Changing a nanobody against a BON domain-containing protein

The target, a BON domain-containing protein: MVFKPQRFHDEKPVVELEHDNQESLETAVARQLAISQGIDASRISVTASGTTIFLSGSLLDEGEIDRAIEIVLAVPGVEKITHDLQVG

The starting nanobody, numbered sequentially along its chain: EVQLVESGGGVVQPGGSLRLSCAASGFSSGKTLTYWYRQAAGIERELIASIIMRGTIRYVDSVKGRFTISRDNSENTMYLQMNSLRAEDTGLYYCAAVDMFGTNEYENYWGQGTLVTVSS

A model of the two together, with the target as the first chain:
Amino acid sequence: MVFKPQRFHDEKPVVELEHDNQESLETAVARQLAISQGIDASRISVTASGTTIFLSGSLLDEGEIDRAIEIVLAVPGVEKITHDLQVG
Amino acid sequence: EVQLVESGGGVVQPGGSLRLSCAASGFSSGKTLTYWYRQAAGIERELIASIIMRGTIRYVDSVKGRFTISRDNSENTMYLQMNSLRAEDTGLYYCAAVDMFGTNEYENYWGQGTLVTVSS
């Protein structure tokens, strides 16, 4: 309980899932958007190219766009975001 | 060359305080968003505080009321004041800064991190 993880035998290879480039990063970003409060991510599409994330779709207002950008920036490995998000 | 250098980490007892600083240089635009993240061992890096473009400040629930994010634009320095520290706040704290281009392009830069250890 003091430790969340038994991540110490973690030489374990979360690596093969989390370190992979586009697909792993794309999935991680999509997951974080889906589980985060403050936005409705059901109308957002996520595409990754290397460490660059492209977001498209629509959100309720400009605050949700800012929130989505903030969420994506938090994902390890994201270096650049471009988007075509609309308010609607 | 964009550089972010965090400082201010250290060892502190539960209930104590630390103030983290993040000095930024080399940014090409005047629009910079400011984020603080932390990473505990075996856990993904988490966003804990942010100042976004409209000046909105956000905190994750676990730090609300205890941490304060701020920035001094005249010195290109961002701060995280951490009060009432708990053992679960132990981790590597990163600042991140985002340079904006146009209306829809963001480039994210990370510092190297500063270690905060809260132990009795």
């Amino acid at each position: 309980m003091v430790f969340k993880p038994q991540r110490f035998h973690d030489e374990k290879p979360v690596v093969e899932l989390e370190h992979d480039n586009q697909e792993s990063l794309e999935t991680a970003v999509a997951r974080q958007l889906a589980i985060s409060q403050g936005i409705d991510a059901s109308r957002i599409s996520v595409t990754a190219s290397g460490t660059t994330i492209f977001l498209s779709g629509s959100l309720l207002d400009e605050g949700e766009i800012d929130r989505a950008i903030e969420i994506v920036l938090a994902v390890p490995g994201v270096e650049k975001i471009t988007h075509d998000l609309q308010v609607g | 060359e964009v550089q972010l250098v965090e400082s201010g980490g250290g060892v502190v007892q539960p209930g104590g305080s630390l103030r983290l600083s993040c000095a930024a240089s080399g940014f090409s635009s005047g629009k910079t968003l400011t984020y603080w993240y932390r990473q505990a061992a075996g856990i993904e890096r988490e966003l804990i505080a942010s100042i976004i473009m409209r000046g909105t400040i956000r905190y994750v629930d676990s730090v609300k009321g205890r941490f304060t994010i701020s920035r001094d634009n005249s010195e290109n320095t961002m701060y995280l004041q951490m009060n009432s520290l708990r053992a679960e706040d132990t981790g590597l704290y990163y600042c991140a800064a985002v340079d904006m281009f146009g209306t829809n392009e963001y480039e994210n830069y990370w510092g190297q991190g500063t270690l905060v250890t809260v132990s009795s």

All structures and binding effects here are computed rather than measured, with each outcome reflecting how a structure prediction model rates the interface.

1. The binder's Thr56, in CDR2, has no stable contact, while Glu107, in CDR3, rests against target Lys80. What do T56R and E107Q do?

Prediction: The variant is expected to bind about as well as the start, which remains the baseline. Arg56 forms a salt bridge with target Asp66, and Gln107 hydrogen-bonds to the backbone of target Glu79. Such polar contacts may only repay the cost of displacing water.

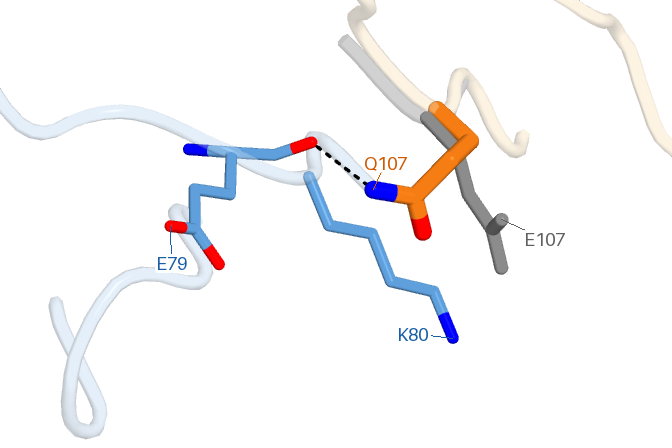
E107Q beside target Glu79 and Lys80, with the old side chain gray, the new one orange and target residues blue. Dashes in these pictures mark polar contacts in a single prediction; the description keeps to bonds found in a majority of the models.

2. Neither Met53 nor Thr56 in CDR2 keeps steady contact with the target. What follows from M53F with T56R?

Prediction: A stronger binder is expected, and both changes enter the baseline. In a shifted pose, Phe53 lies against Asp66, Ile69 and Glu70 of the target helix, its backbone hydrogen-bonding to Glu70, which also pairs with Arg56. Covering the helix with a ring while matching its charge plausibly explains the joint gain.

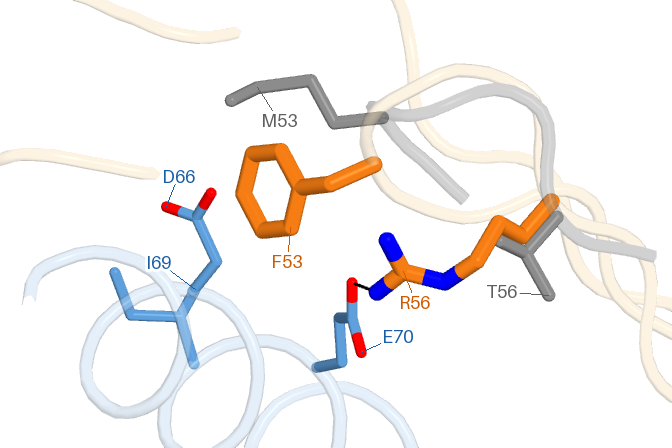
M53F and T56R near target Asp66, Ile69 and Glu70, with the old binder laid onto the new pose.

3. Binder Glu105 touches target Thr82 and salt-bridges to Lys80. Binder Asn108 touches target Leu73 and Glu79 and hydrogen-bonds to the backbones of both, plus that of Val78. How do E105D and N108I fare?

Prediction: This variant is expected to be a weaker binder and is dropped. The shorter Asp105 hydrogen-bonds to target Thr82 but loses Lys80. Ile108 keeps the backbone pairing with target Glu79 but cannot make side-chain hydrogen bonds. Either loss could matter.

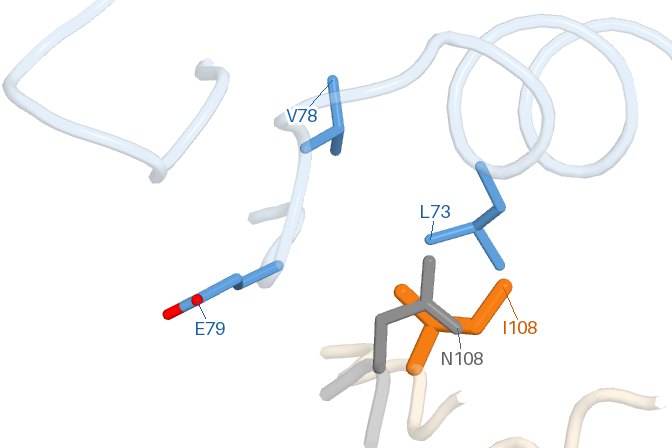
N108I beside target Leu73, Val78 and Glu79.

4. Binder Phe53 covers the target helix, and Arg58 sits near the like-charged target Arg67. Binder Tyr106 touches target Ile69, Leu73 and Ile81, pairing backbones with the last. What about F53N, R58W and Y106F?

Prediction: A much weaker binder is expected, so the baseline stands. No reliable pose emerges. Removing the ring at 53 is one possible cause, but the three changes cannot be separated here.

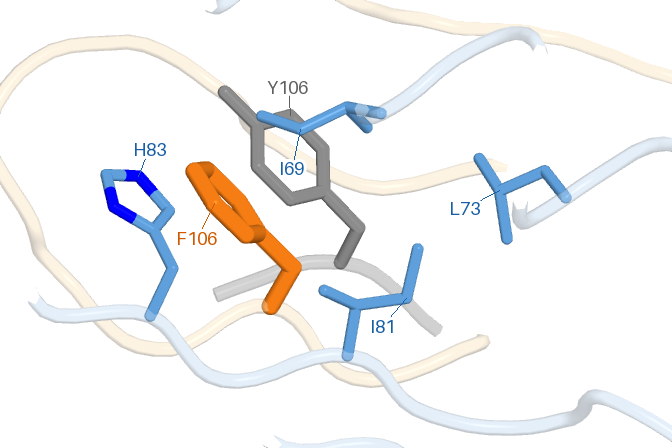
Y106F with target Ile69, Leu73, Ile81 and His83.

5. Binder Phe53 contacts target Asp66, Ile69 and Glu70, and binder Glu107 salt-bridges to target Lys80. What happens with F53G and E107P?

Prediction: The variant is expected to bind far more weakly and is discarded. It cannot be placed with confidence. Glycine offers no side chain to pack, and proline may distort the stretch of CDR3 that pairs with the target strand.

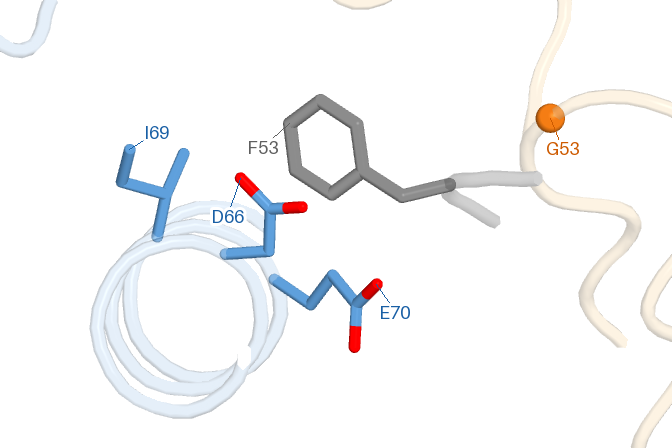
F53G near target Asp66, Ile69 and Glu70, with the variant laid onto the earlier design's pose.

6. Binder Thr103 grazes target His83, while binder Tyr106 sits among target Ile69, Leu73 and Ile81. What is the effect of T103R and Y106W?

Prediction: Much weaker binding is expected, and neither change is kept. Arg103 finds no lasting partner. Trp106 retains target Ile69 and the backbone bond to Ile81, but no longer packs against Leu73 or Ile81. The larger ring may fit poorly, though it is not tested alone.

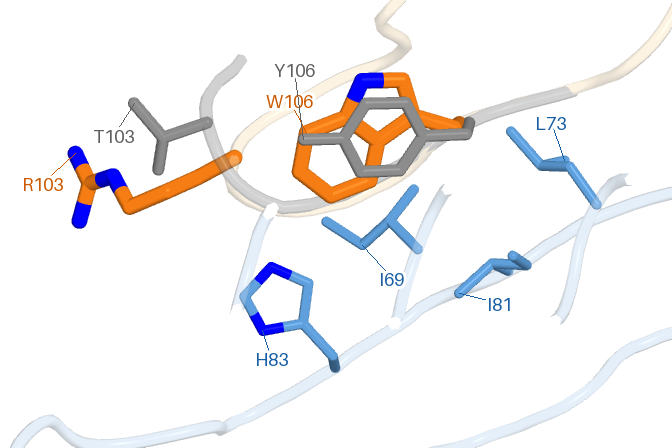
Y106W and T103R with target Ile69, Leu73, Ile81 and His83.

7. Binder Glu107 pairs with target Lys80, and binder Asn108 bonds to the target backbone at Leu73, Val78 and Glu79. How do E107Q and N108L compare with the baseline?

Prediction: This variant is expected to be a stronger binder and becomes the baseline. The pose shifts, with Gln107 touching target Lys80 and bonding to the backbone of Glu79. Leu108 keeps both packing and backbone pairing with target Glu79. Several contacts disappear, including some made by binder Tyr35, so the contacts do not readily explain the gain.

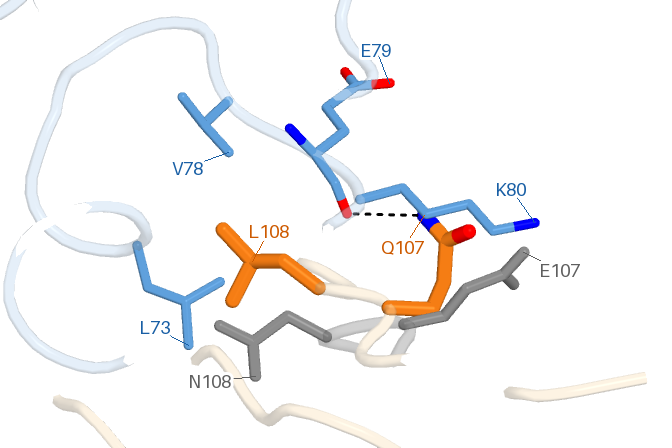
N108L and E107Q beside target Leu73, Val78, Glu79 and Lys80.

8. Leu33 in CDR1 brushes target Leu73, and binder Asn104 holds target His83 through packing and both backbone and side-chain hydrogen bonds. What do L33M and N104T bring?

Prediction: The expected result is a far weaker binder, which is set aside. The pose moves, and Met33 only skims target Ile69 and Leu73. Thr104 loses the side-chain bond to target His83 but keeps the rest. These small differences leave so large a drop unexplained.

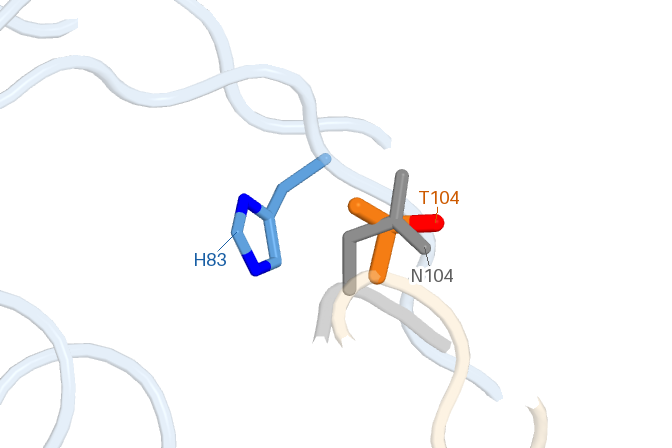
N104T beside target His83.

9. Binder Ser50 has no stable contact, Arg58 lies near target Arg67, and binder Gln107 engages target Glu79 and Lys80. Where do S50Y, R58Q and Q107K lead?

Prediction: The variant is expected to be a weaker binder, leaving the baseline in place. In an altered pose, Tyr50 and Gln58 make no steady contact. Lys107 loses the hydrogen bond to target Glu79 and brings positive charge near target Lys80, which may contribute.

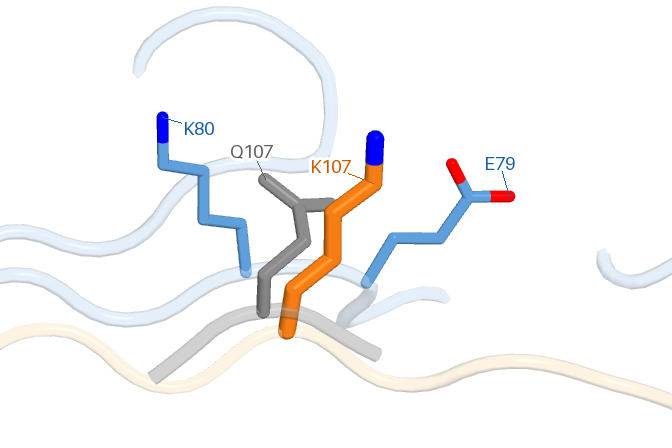
Q107K beside target Glu79 and Lys80.

10. Binder Arg58 neighbours target Arg67, Tyr59 grazes target Phe8, and Glu105 leans on target Thr82. What comes of R58D, Y59I and E105M?

Prediction: Comparable binding is expected, and the baseline stays. The pose shifts, and Met105 lies against target Lys80 and Thr82, while Asp58 and Ile59 have no stable partners. Removing the like-charge pairing brings no evident benefit in this combination.

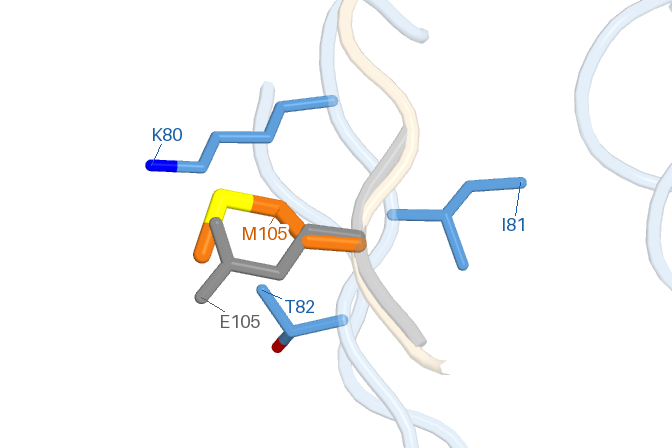
E105M with target Lys80, Ile81 and Thr82.

11. Binder Lys31 and Met100 make no steady contact, whereas Asn104 hydrogen-bonds to target His83. How does the design respond to K31M, M100Q and N104T?

Prediction: It is expected to be a stronger binder, and all three changes carry forward. Thr104 keeps the packing and backbone pairing with target His83, while Met31 and Gln100 remain without partners, so the contacts offer no explanation. N104T also appears in variant 8, showing how much the accompanying changes matter.

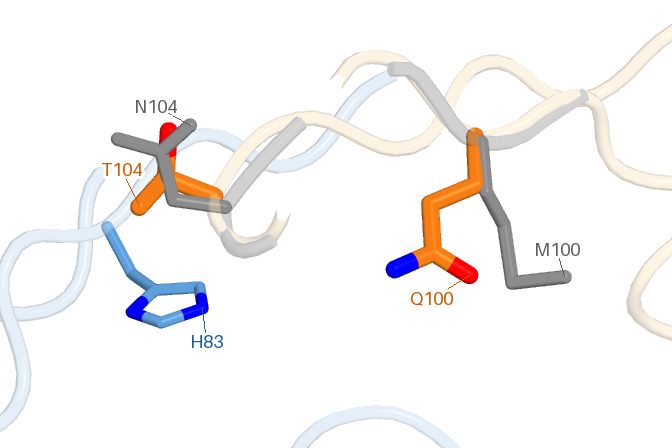
N104T and M100Q with target His83.

12. Tyr35 in CDR1 lightly touches target Leu73, and binder Glu105 rests on target Thr82 and salt-bridges to Lys80. What do Y35L and E105Y do?

Prediction: A much weaker binder is expected, and both changes are dropped. Leu35 has no stable contact, and Tyr105 keeps the packing without the salt bridge. Binder Phe53 also loses its hydrogen bond to target Glu70. New contacts from binder Tyr37, Leu47 and Arg58 apparently fail to compensate.

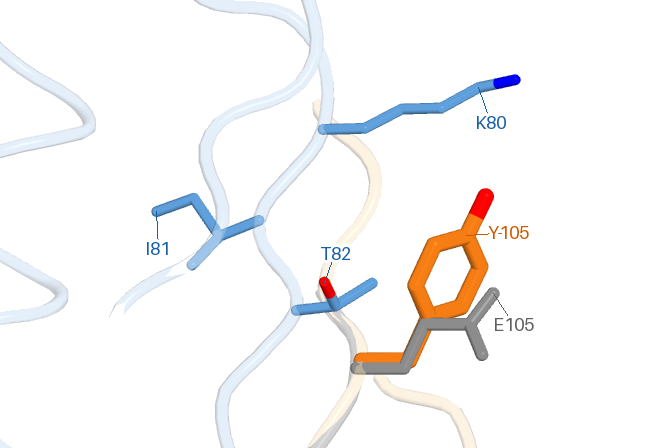
E105Y with target Lys80, Ile81 and Thr82.

13. Binder Arg54 salt-bridges to target Asp66, while binder Tyr106 touches target Ile69 and pairs backbones with Ile81. What follows from R54G and Y106F?

Prediction: The variant is expected to be a similar binder, so the baseline holds. Gly54 loses the bridge, and Phe106 preserves both contacts of the tyrosine. This suggests that neither that bridge nor the tyrosine hydroxyl is essential.

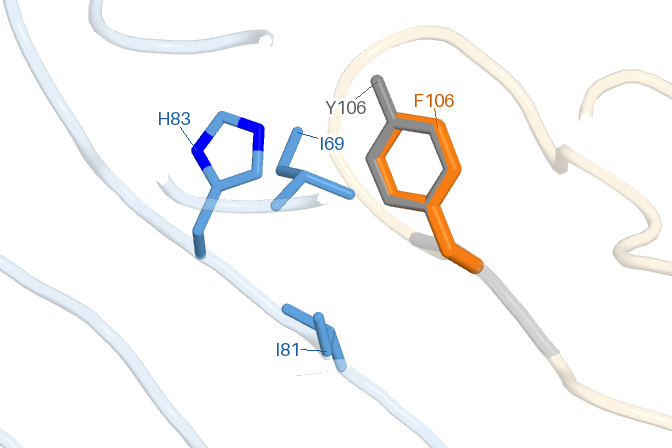
Y106F with target Ile69, Ile81 and His83.

14. Binder Leu33 skims target Leu73, Tyr106 meets target Ile69 and Ile81, and binder Gln107 engages target Glu79 and Lys80. How do L33I, Y106K and Q107Y fare?

Prediction: Far weaker binding is expected, and the variant is discarded. With no dependable pose, the cause is uncertain. Putting a charged lysine against the target's isoleucines could be costly, but the other changes may share the blame.

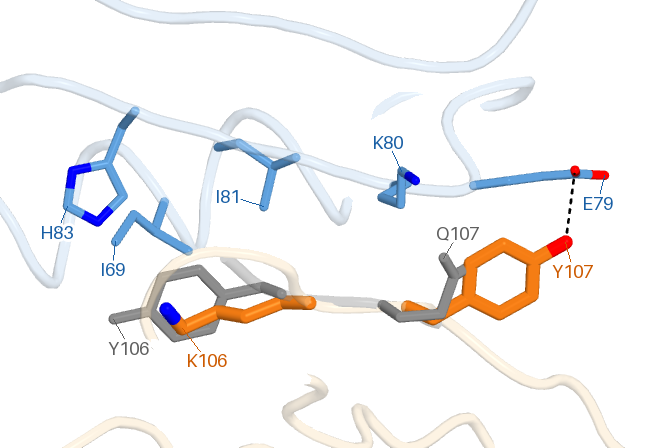
Y106K and Q107Y with target Ile69, Glu79, Lys80, Ile81 and His83.

15. Binder Arg54 pairs with target Asp66, and the backbone of binder Thr103 hydrogen-bonds to target His83. What about R54G with T103R?

Prediction: Binding is expected to stay about level, and the baseline is retained. The salt bridge goes again, while Arg103 keeps the bond to target His83, as a backbone contact allows. This tolerance of arginine points toward Trp106 as the likelier problem in variant 6.

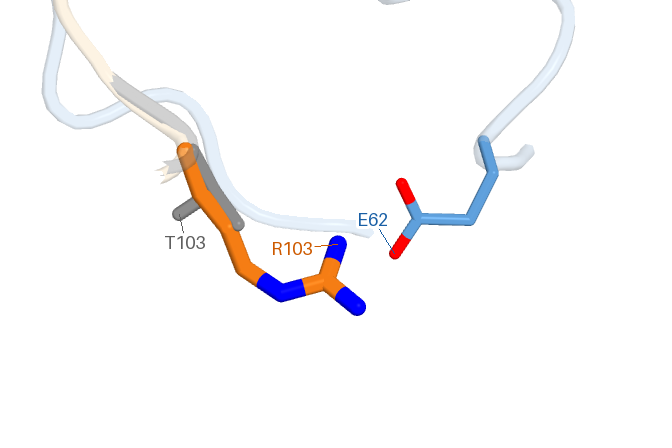
T103R with target Glu62.

16. Binder Tyr35 brushes target Leu73, and binder Tyr106 contacts target Ile69 and the backbone of Ile81. What is the effect of Y35F and Y106I?

Prediction: This variant is expected to be a much weaker binder and is not kept. Phe35 still grazes target Leu73, and Ile106 touches target Ile69 and Leu73 with its backbone bond intact. The contacts do not explain the drop, though a branched side chain may substitute poorly for a flat ring.

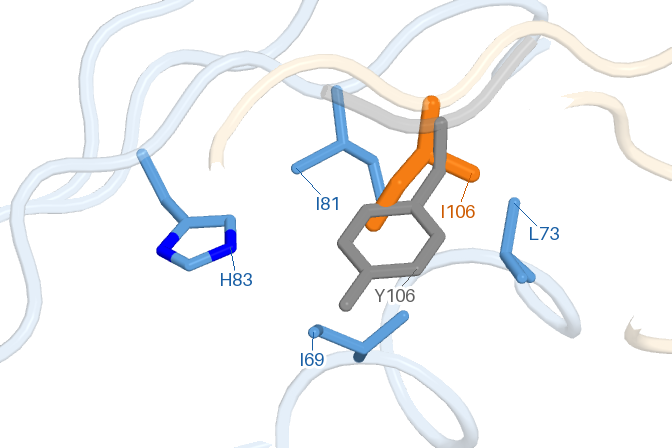
Y106I with target Ile69, Leu73, Ile81 and His83.

17. Binder Phe53 lies across target Asp66, Ile69 and Glu70, and binder Tyr106 meets target Ile69 and Ile81. What happens with F53W and Y106D?

Prediction: A far weaker binder is expected, so the baseline remains. No trustworthy pose is found. Tryptophan may be too bulky against the helix, or aspartate may be ill suited to a nonpolar patch.

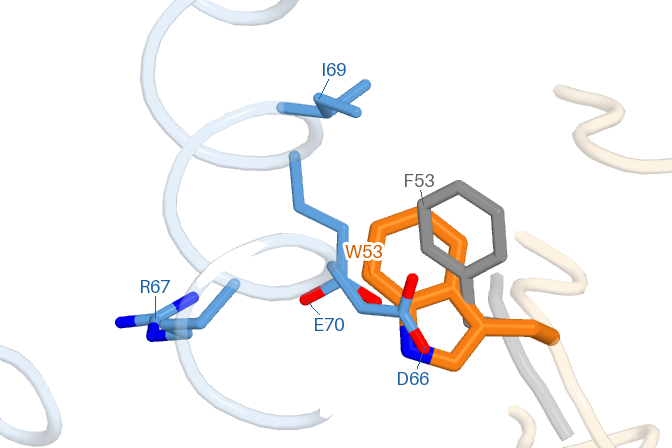
F53W near target Asp66, Arg67, Ile69 and Glu70, with the variant laid onto the earlier design's pose.

The best design is variant 11, which is expected to be a much stronger binder than the start and has a confidently modelled interface. It carries K31M, M53F, T56R, M100Q, N104T, E107Q and N108L.

Its sequence: EVQLVESGGGVVQPGGSLRLSCAASGFSSGMTLTYWYRQAAGIERELIASIIFRGRIRYVDSVKGRFTISRDNSENTMYLQMNSLRAEDTGLYYCAAVDQFGTTEYQLYWGQGTLVTVSS

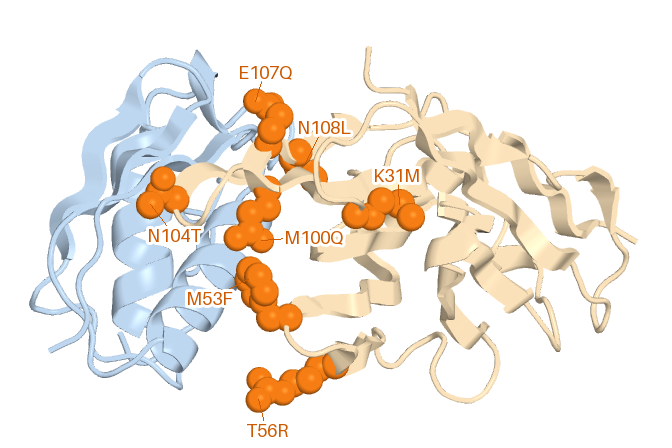
The final complex, with the target pale blue, the binder pale orange and side chains that differ from the start as orange spheres.

Against this target, the predictions favor a binder that covers the helix with CDR2 and runs CDR3 along the neighbouring strand. Binder positions 104, 106 and 108 pair their backbones with target His83, Ile81 and Glu79. Two rings share target Ile69: phenylalanine at binder position 53, and tyrosine or phenylalanine at 106. Around them, the favored combination has Thr104, Glu105 facing target Lys80, Gln107 bonding to target Glu79, and Leu108. Methionine also appears acceptable at 105, as do glycine at 54 and arginine at 103.

The predictions disfavor variants that replace Phe53, put a charged, branched or larger residue at 106, or place proline or lysine at 107. Each of these changes comes with others, so the preferences are inferences from combinations. An added salt bridge is no guarantee of stronger predicted binding.